# Mutating a minibinder against ribosomal protein bS16

The target is small ribosomal subunit protein bS16 from the Microgenomates group.

Target sequence: MLKIKLAPHGKKGDIQYRIVVAEENSKITGRWIDHLGFYRPRTKELVVDESEVKRWISLGAQPTEKIRRLLKIH

Starting binder: PEEITVNASERVGRRLFRRMMDFIERERIPAVLVIKRAEGGRASLILTAEGENFERARNYMLEHLRELEGEDQ

Structure prediction before any mutation:
């Protein structure tokens, strides 16, 4: 099952998240299928490909709860 | 905060989005950038930022938009 999720990226004290499409078990492999943007909580930088997010959802990808809140998707 | 919307073909818009994402991440620019589908299979990029951060990101965006439009046409 494909998920749209926040994947940790960066170093201690400078954490950011990539917005990715990945298989549900990607934690085991650490691989992602597509990179849709990033979010940095400290500075609230938000870069996102909304059209690709919507496309992947239409193809059956499930956004995580964090993604839904961040992008304001129900 | 200040905002600019740029419309382009899907191909140009996606390439510009990737350049903008790399730029914002690399330069650590406090900004919000969204790419959306627009009518006719076109893309819309919306940049929001404040002050000098807006000017830096907007100038980069417009410069690269012109470059990409020239290459694609």
């Amino acid at each position: 099952m494909l998920k749209i999720k926040l994947a940790p990226h960066g170093k201690k004290g400078d954490i950011q998240y990539r917005i990715v499409v990945a298989e549900e078990n990607s934690k085991i492999t650490g691989r992602w299928i597509d990179h849709l943007g990033f979010y940095r909580p400290r500075t609230k930088e938000l870069v996102v490909d909304e059209s690709e997010v919507k496309r992947w959802i239409s193809l059956g990808a499930q956004p995580t709860e964090k993604i839904r809140r961040l992008l304001k998707i129900h | 905060p200040e905002e600019i919307t740029v419309n382009a073909s899907e191909r140009v818009g996606r390439r510009l989005f990737r350049r903008m994402m790399d730029f914002i991440e690399r330069e650590r620019i406090p900004a919000v950038l969204v790419i959306k589908r627009a009518e006719g299979g076109r893309a819309s990029l919306i940049l929001t930022a404040e002050g000098e951060n807006f000017e830096r990101a907007r100038n980069y965006m417009l410069e690269h938009l012109r470059e990409l439009e020239g290459e694609d046409q």

All structures and outcomes here are computed predictions, and none is a measurement.

## Variant 1: F17Q

Is F17Q tolerated without loss of predicted affinity?

Result: No, predicted affinity is lost.

Phe17, on the binder's first helix, rests against target Val47, Val48 and Asp49, whereas glutamine only grazes Asp49. The polar amide is probably a poor cover for the hydrophobic valines. Phe17 stays.

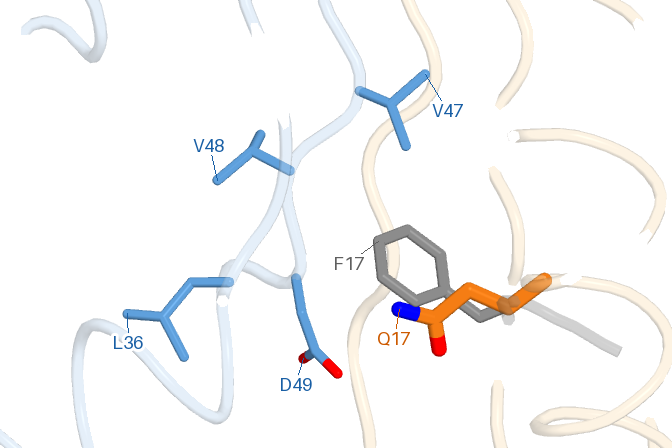
F17Q beside target Leu36, Val47, Val48 and Asp49, with the old side chain gray, the new one orange and target residues blue. Only one of the repeated predictions is pictured each time, with dashes for its possible hydrogen bonds; a bond that most other predictions lack is treated as absent in the text.

## Variant 2: E25S+V34F

Is E25S+V34F predicted to bind more strongly than the parent sequence, the best design so far?

Result: Yes, it is modelled as stronger, and both mutations are kept.

On the helix, Ser25 still touches target Phe38 but lacks glutamate's hydrogen bond to target Gln16. On the binder's second strand, Phe34 reaches target Leu46 as well as Val48 and Glu50. Extra hydrophobic contact may help, though neither mutation can be credited alone.

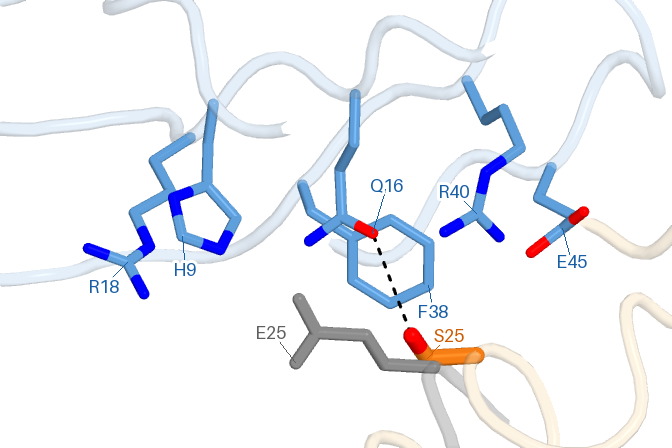
E25S near target Gln16, Phe38 and Arg40.

## Variant 3: L33V

Is L33V expected to bind worse than the parent sequence?

Result: Yes, predicted binding is worse.

Either residue at this strand position forms backbone hydrogen bonds with target Leu46 and Val48 and lies against Val47. The contacts do not explain the loss. Leu33 stays.

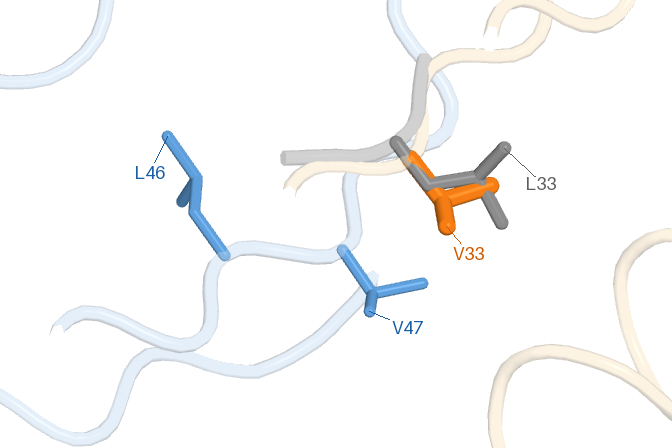
L33V beside target Leu46 and Val47.

## Variant 4: P30R

Does P30R favour or disfavour predicted binding?

Result: It strongly disfavours it in the model.

Pro30, in the binder loop between helix and strand, only brushes target Thr43 and Glu45. The arginine variant cannot be placed reliably on the target, so there are no new contacts to interpret. The parent sequence stands.

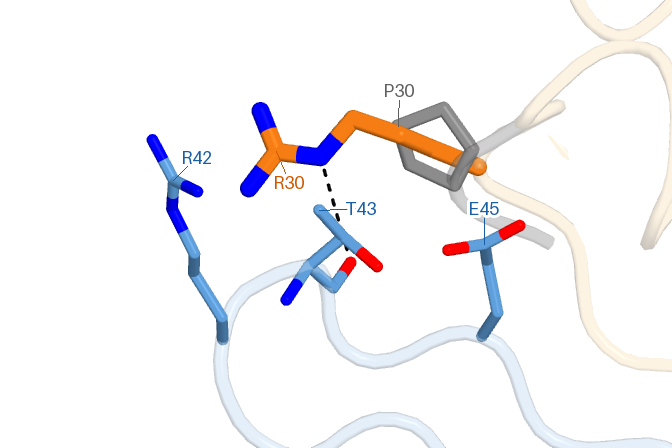
P30R near target Arg42, Thr43 and Glu45.

## Variant 5: F17Y

What effect does F17Y have on predicted affinity?

Result: Predicted affinity falls sharply.

Tyrosine keeps the ring's contacts with target Val47, Val48 and Asp49 and adds hydrogen bonds to the target backbone at Leu36 and Asp49. Binder Lys36, however, loses a salt bridge to target Glu50. Accommodating the hydroxyl may cost more than its bonds repay. Phe17 stays.

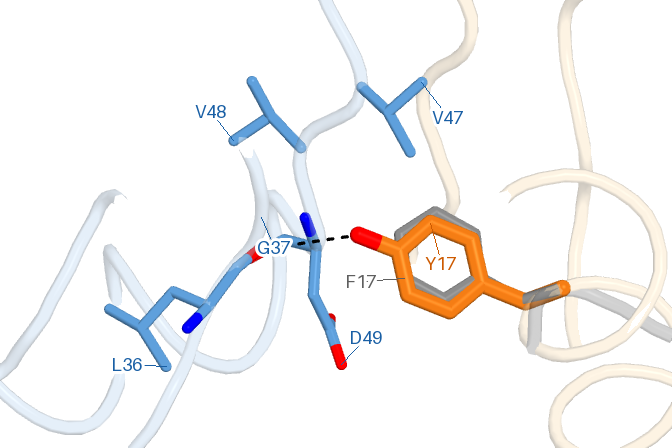
F17Y among target Leu36, Gly37, Val47, Val48 and Asp49.

## Variant 6: I35S

Is I35S tolerated without loss of modelled affinity?

Result: Yes, and modelled affinity even improves, so Ser35 is kept.

Like isoleucine, serine at this strand position bonds through its backbone to target Val48, Glu50 and Ser51 and touches Asp49. Elsewhere, binder Arg14 gains contact with target Glu52. A small polar side chain may suit these polar neighbours better.

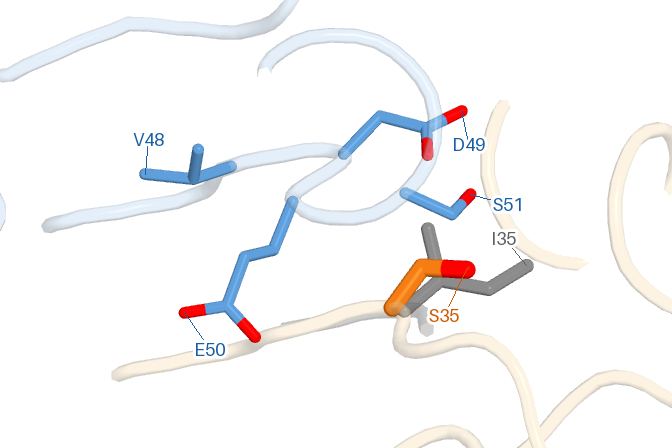
I35S beside target Val48, Asp49, Glu50 and Ser51.

## Variant 7: V32A

Is V32A a stronger predicted binder than the parent sequence?

Result: No, it is predicted to be weaker.

Val32 in the binder loop leans on target Leu46, which alanine hardly reaches. Binder Arg14 also loses its salt bridge to target Asp49. Reduced hydrophobic contact plausibly matters in this arrangement of the loop. The mutation is dropped.

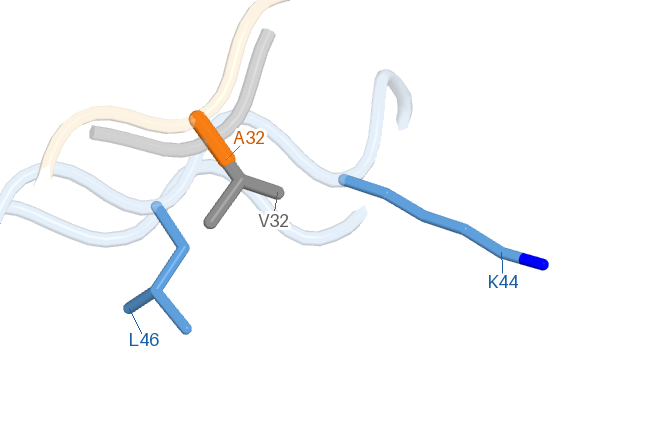
V32A near target Lys44 and Leu46.

## Variant 8: P30R

Is P30R expected to bind worse than the current parent sequence?

Result: No, predicted binding is better, and Arg30 is kept.

Where proline made only glancing contact, arginine lies against target Glu45 and forms a salt bridge with it. This may outweigh losses that include binder Ala31's backbone bond to target Leu46. Only Ser35 distinguishes this design from variant 4, so a mutation's effect can depend heavily on its background.

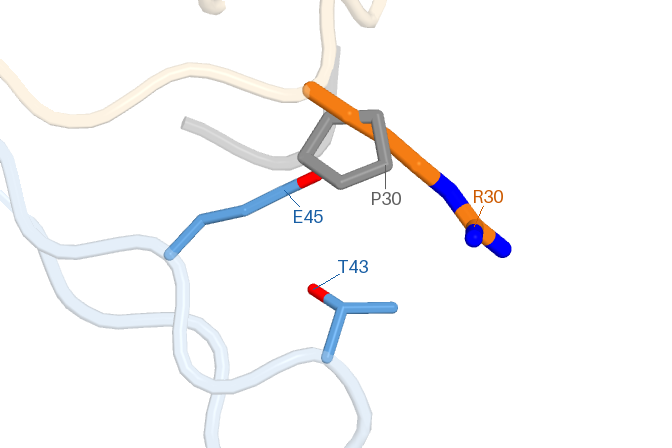
P30R beside target Thr43 and Glu45.

## Variant 9: A31N+V32A

Does A31N+V32A favour or disfavour modelled binding?

Result: The prediction favours it, and both mutations are kept.

Two loop positions that scarcely met the target now make backbone hydrogen bonds, Asn31 with target Thr43 and Ala32 with target Leu46. Binder Leu33 gives up its backbone bond to target Leu46 and its contact with Val47, while binder Ser25 gains a hydrogen bond to target Gln16.

The strand pairing appears to have slipped by one residue. That would give position 32 a new job and could explain why alanine, unfavourable in variant 7, is acceptable here.

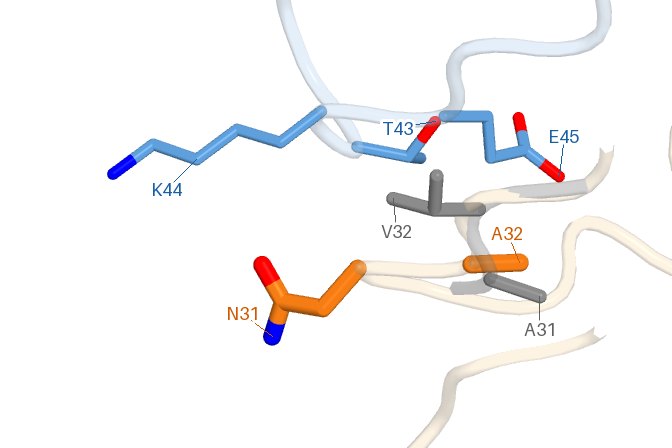
A31N+V32A near target Thr43, Lys44 and Glu45, with the old binder laid onto the new pose.

## Variant 10: F17V+A32E

How does F17V+A32E affect computed affinity?

Result: Computed affinity drops steeply, and neither mutation is kept.

Binder Phe17 spans target Leu36, Val47, Val48 and Asp49, but valine merely skims Asp49. In the loop, Glu32 loses alanine's backbone bond to target Leu46. Either the lost packing or the disturbed pairing could be responsible.

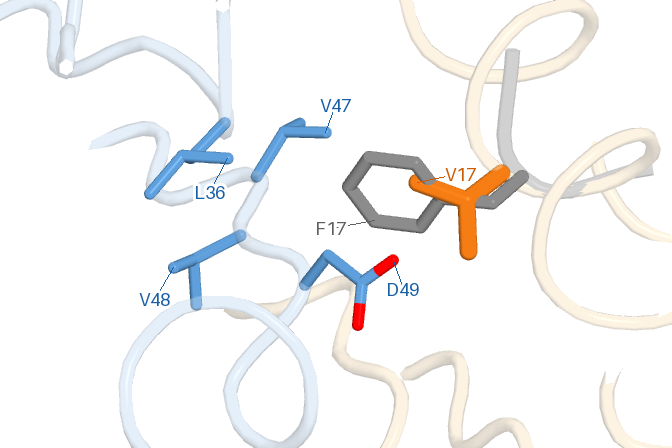
F17V near target Leu36, Val47, Val48 and Asp49.

## Variant 11: D22S+L33V

Is D22S+L33V tolerated without loss of predicted affinity?

Result: Yes, predicted affinity is about unchanged.

Helix position 22 has no lasting target contact as either aspartate or serine. On the strand, Val33 loosens leucine's contact with target Leu46, apparently at little cost. The parent sequence is retained.

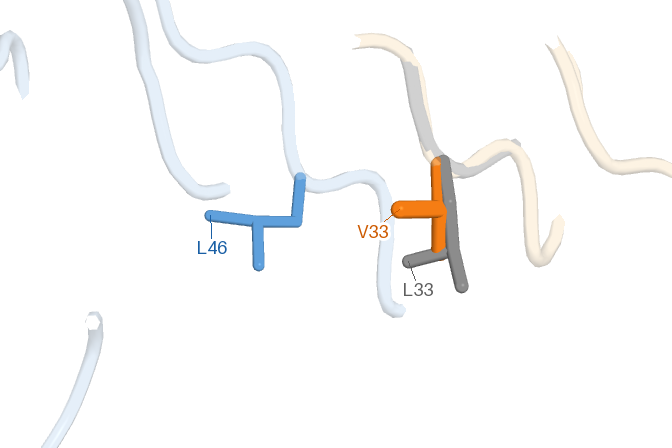
L33V beside target Leu46.

## Variant 12: A32L+F34L

Is A32L+F34L modelled as a stronger binder than the parent sequence?

Result: No, it is modelled as weaker and is discarded.

Both positions keep their backbone bonds, and Leu34 touches target Val47 as Phe34 does in the parent sequence. The binder helix, though, loses contacts with target Gln16, Leu36 and Glu45. The altered side chains may change how the helix sits, but their effects cannot be separated.

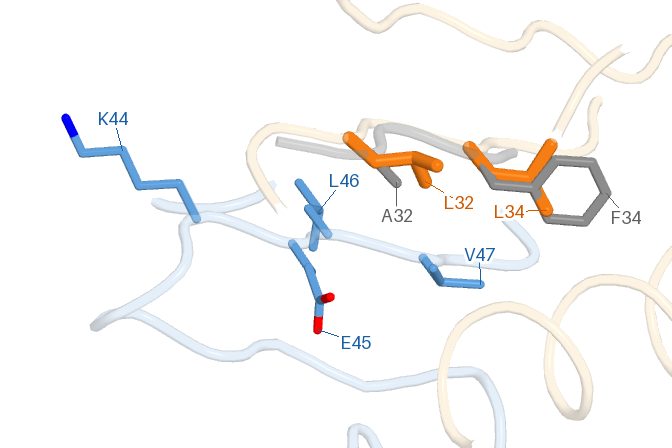
A32L+F34L beside target Lys44, Glu45, Leu46 and Val47.

## Variant 13: S25E+L33V

Is S25E+L33V predicted to bind worse than the parent sequence?

Result: No, the predictions are roughly equivalent.

On the helix, Glu25 keeps serine's hydrogen bond to target Gln16 and contact with Phe38, but loses its bonds to target Arg40. Val33 again draws back from target Leu46. These contacts seem to allow some variation. Neither mutation is adopted.

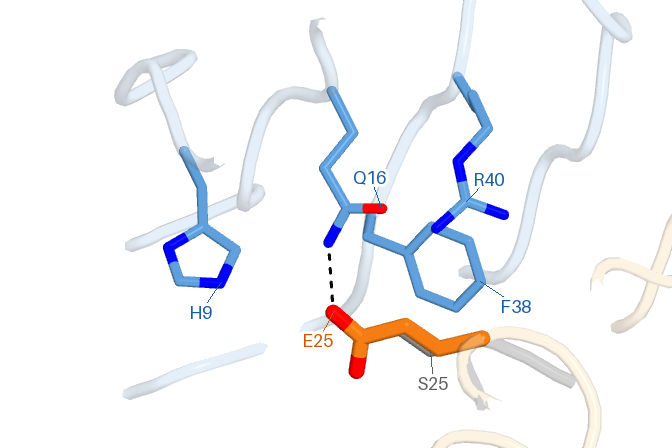
S25E among target His9, Gln16, Phe38 and Arg40.

## Variant 14: L33V

Does L33V alone favour or disfavour predicted binding?

Result: Neither, it seems, so Leu33 stays.

The shorter side chain simply makes less contact with target Leu46. In variant 3, where this mutation was costly, position 33 lay against target Val47 and paired with the target backbone. Having passed that role to binder Phe34, it probably matters less.

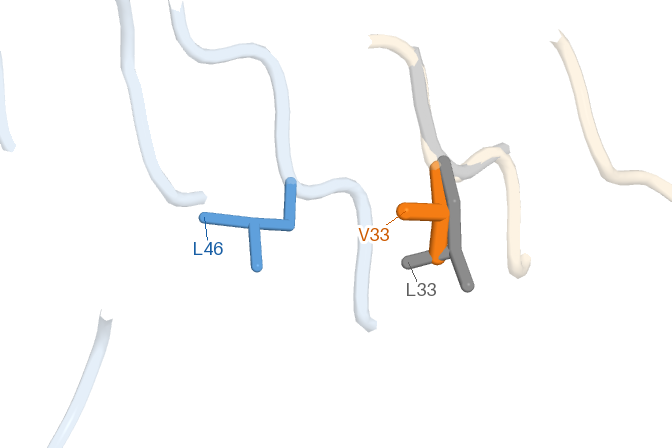
L33V next to target Leu46.

## Variant 15: A38K

What does A38K do to predicted affinity?

Result: It has no discernible effect on the prediction.

Farther along the binder strand, alanine and lysine both just brush target Ser51. The added charge finds no partner, which suggests a peripheral position. Ala38 stays.

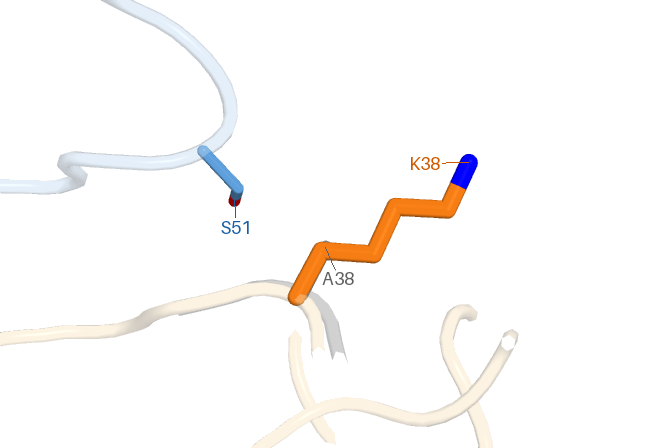
A38K near target Ser51.

## Variant 16: R28L+L33A

Is R28L+L33A tolerated without loss of computed affinity?

Result: No, computed affinity is lost, and the parent sequence stands.

In the binder loop, Leu28 still touches target Arg40 and removes a close approach of positive charges, but it forfeits arginine's salt bridge to target Asp14. On the strand, Ala33 hardly reaches target Leu46. The missing salt bridge is a plausible cause, although alanine may also be too small.

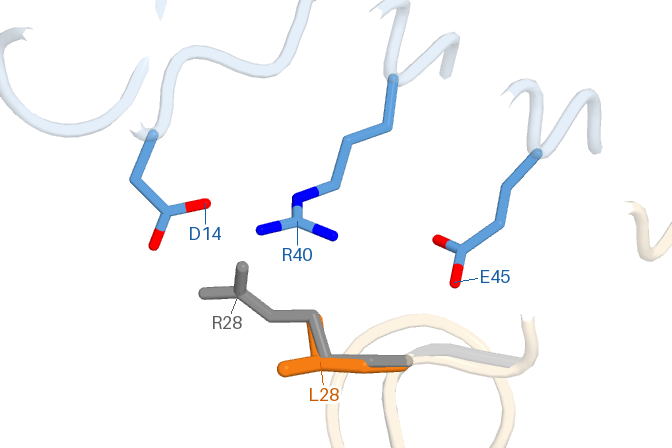
R28L near target Asp14, Arg40 and Glu45.

## Variant 17: I29V+F34I

Is I29V+F34I expected to bind more strongly than the parent sequence?

Result: No, its predicted binding is weaker.

Val29 in the loop preserves a backbone hydrogen bond to target Glu45, and Ile34 preserves the strand pairing and contact with target Val47. Despite new hydrogen bonds elsewhere, the helix loses contacts with target Gln16 and Leu36. Together with variant 12, this hints that position 34 prefers a ring, though neither variant isolates it. Both mutations are dropped.

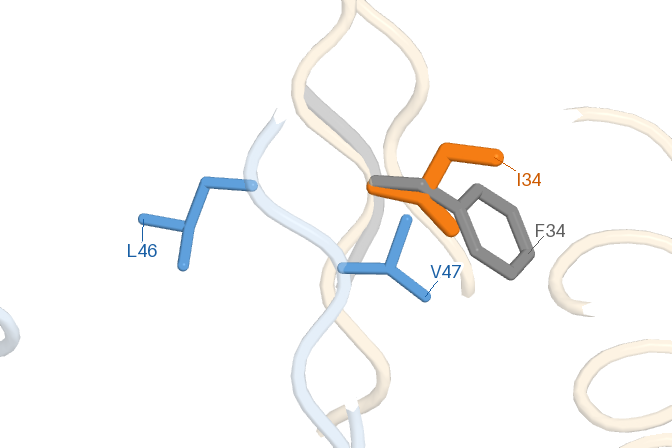
F34I beside target Leu46 and Val47.

## Variant 18: A32L+K36E

Is A32L+K36E a worse predicted binder than the parent sequence?

Result: Yes, it is predicted to be far worse and is discarded.

Both positions retain their backbone bonds. On the strand, however, Lys36 forms a salt bridge with target Asp49, and glutamate puts a negative charge beside that same acid. Repulsion is a likely cause, and Leu32 in the loop may contribute.

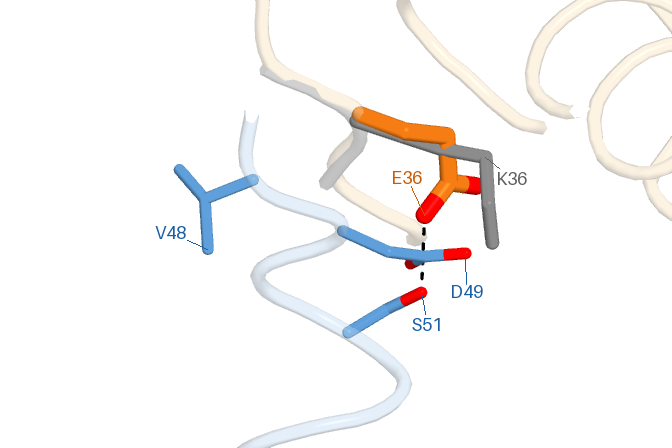
K36E beside target Val48, Asp49 and Ser51.

## Variant 19: A32W

Does A32W favour or disfavour computed binding?

Result: It heavily disfavours it in the model, so Ala32 stays.

Tryptophan keeps the loop's backbone bond to target Leu46 and adds contact with Glu45. Yet binder Phe17 loses touch with target Leu36, and binder Ser25 loses hydrogen bonds to target Gln16 and Arg40. The bulky ring may nudge the helix out of place.

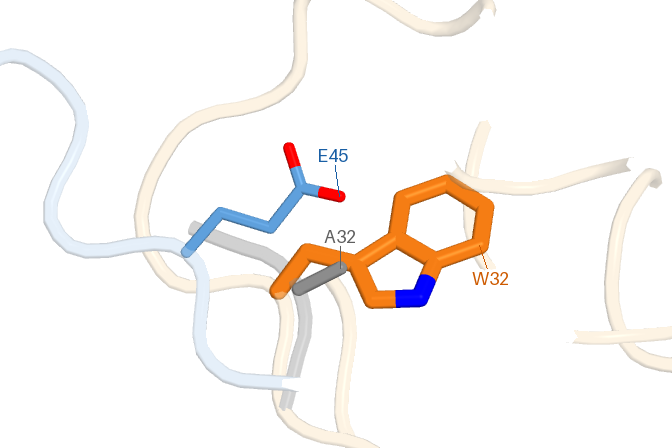
A32W beside target Glu45.

## What this target wants from a binder

The best design is variant 9, which carries E25S+P30R+A31N+V32A+V34F+I35S. Its interface is modelled with confidence, and its predicted binding is far better than that of the starting binder.

Final binder: PEEITVNASERVGRRLFRRMMDFISRERIRNALFSKRAEGGRASLILTAEGENFERARNYMLEHLRELEGEDQ

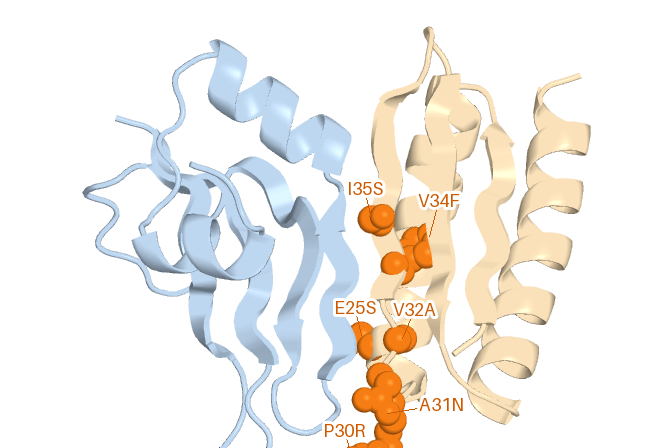
The final complex, with the target pale blue, the binder pale orange and side chains that differ from the start as orange spheres.

The predictions favour a binder whose loop and strand pair with the target backbone between Thr43 and Ser51, here through binder Asn31, Ala32, Phe34 and Lys36. Beside them, the helix covers a largely hydrophobic patch around target Leu36, Phe38 and Val47, using binder Phe17, Met21 and Ile24. The last two are untested by mutation.

The favoured side chains are phenylalanine at binder position 17, probably an aromatic ring at 34, and a small residue at 32 in the final pairing. Serine does better than isoleucine at 35, while 25 appears to accept serine or glutamate. Positive charges seem to suit the target's acids, with binder Arg28, Lys36 and Arg37 meeting target Asp14, Asp49 and Glu50, respectively. Binder positions 22 and 38 look permissive, and 33 accepts valine in the final arrangement.

The predictions argue against glutamine or tyrosine at binder position 17 and tryptophan at 32. From paired mutations only, they also caution against shrinking 17, placing an acid at 32 or 36, and removing the charge at 28. Because P30R and L33V fare differently in different backgrounds, a mutation is worth testing again whenever the parent sequence changes.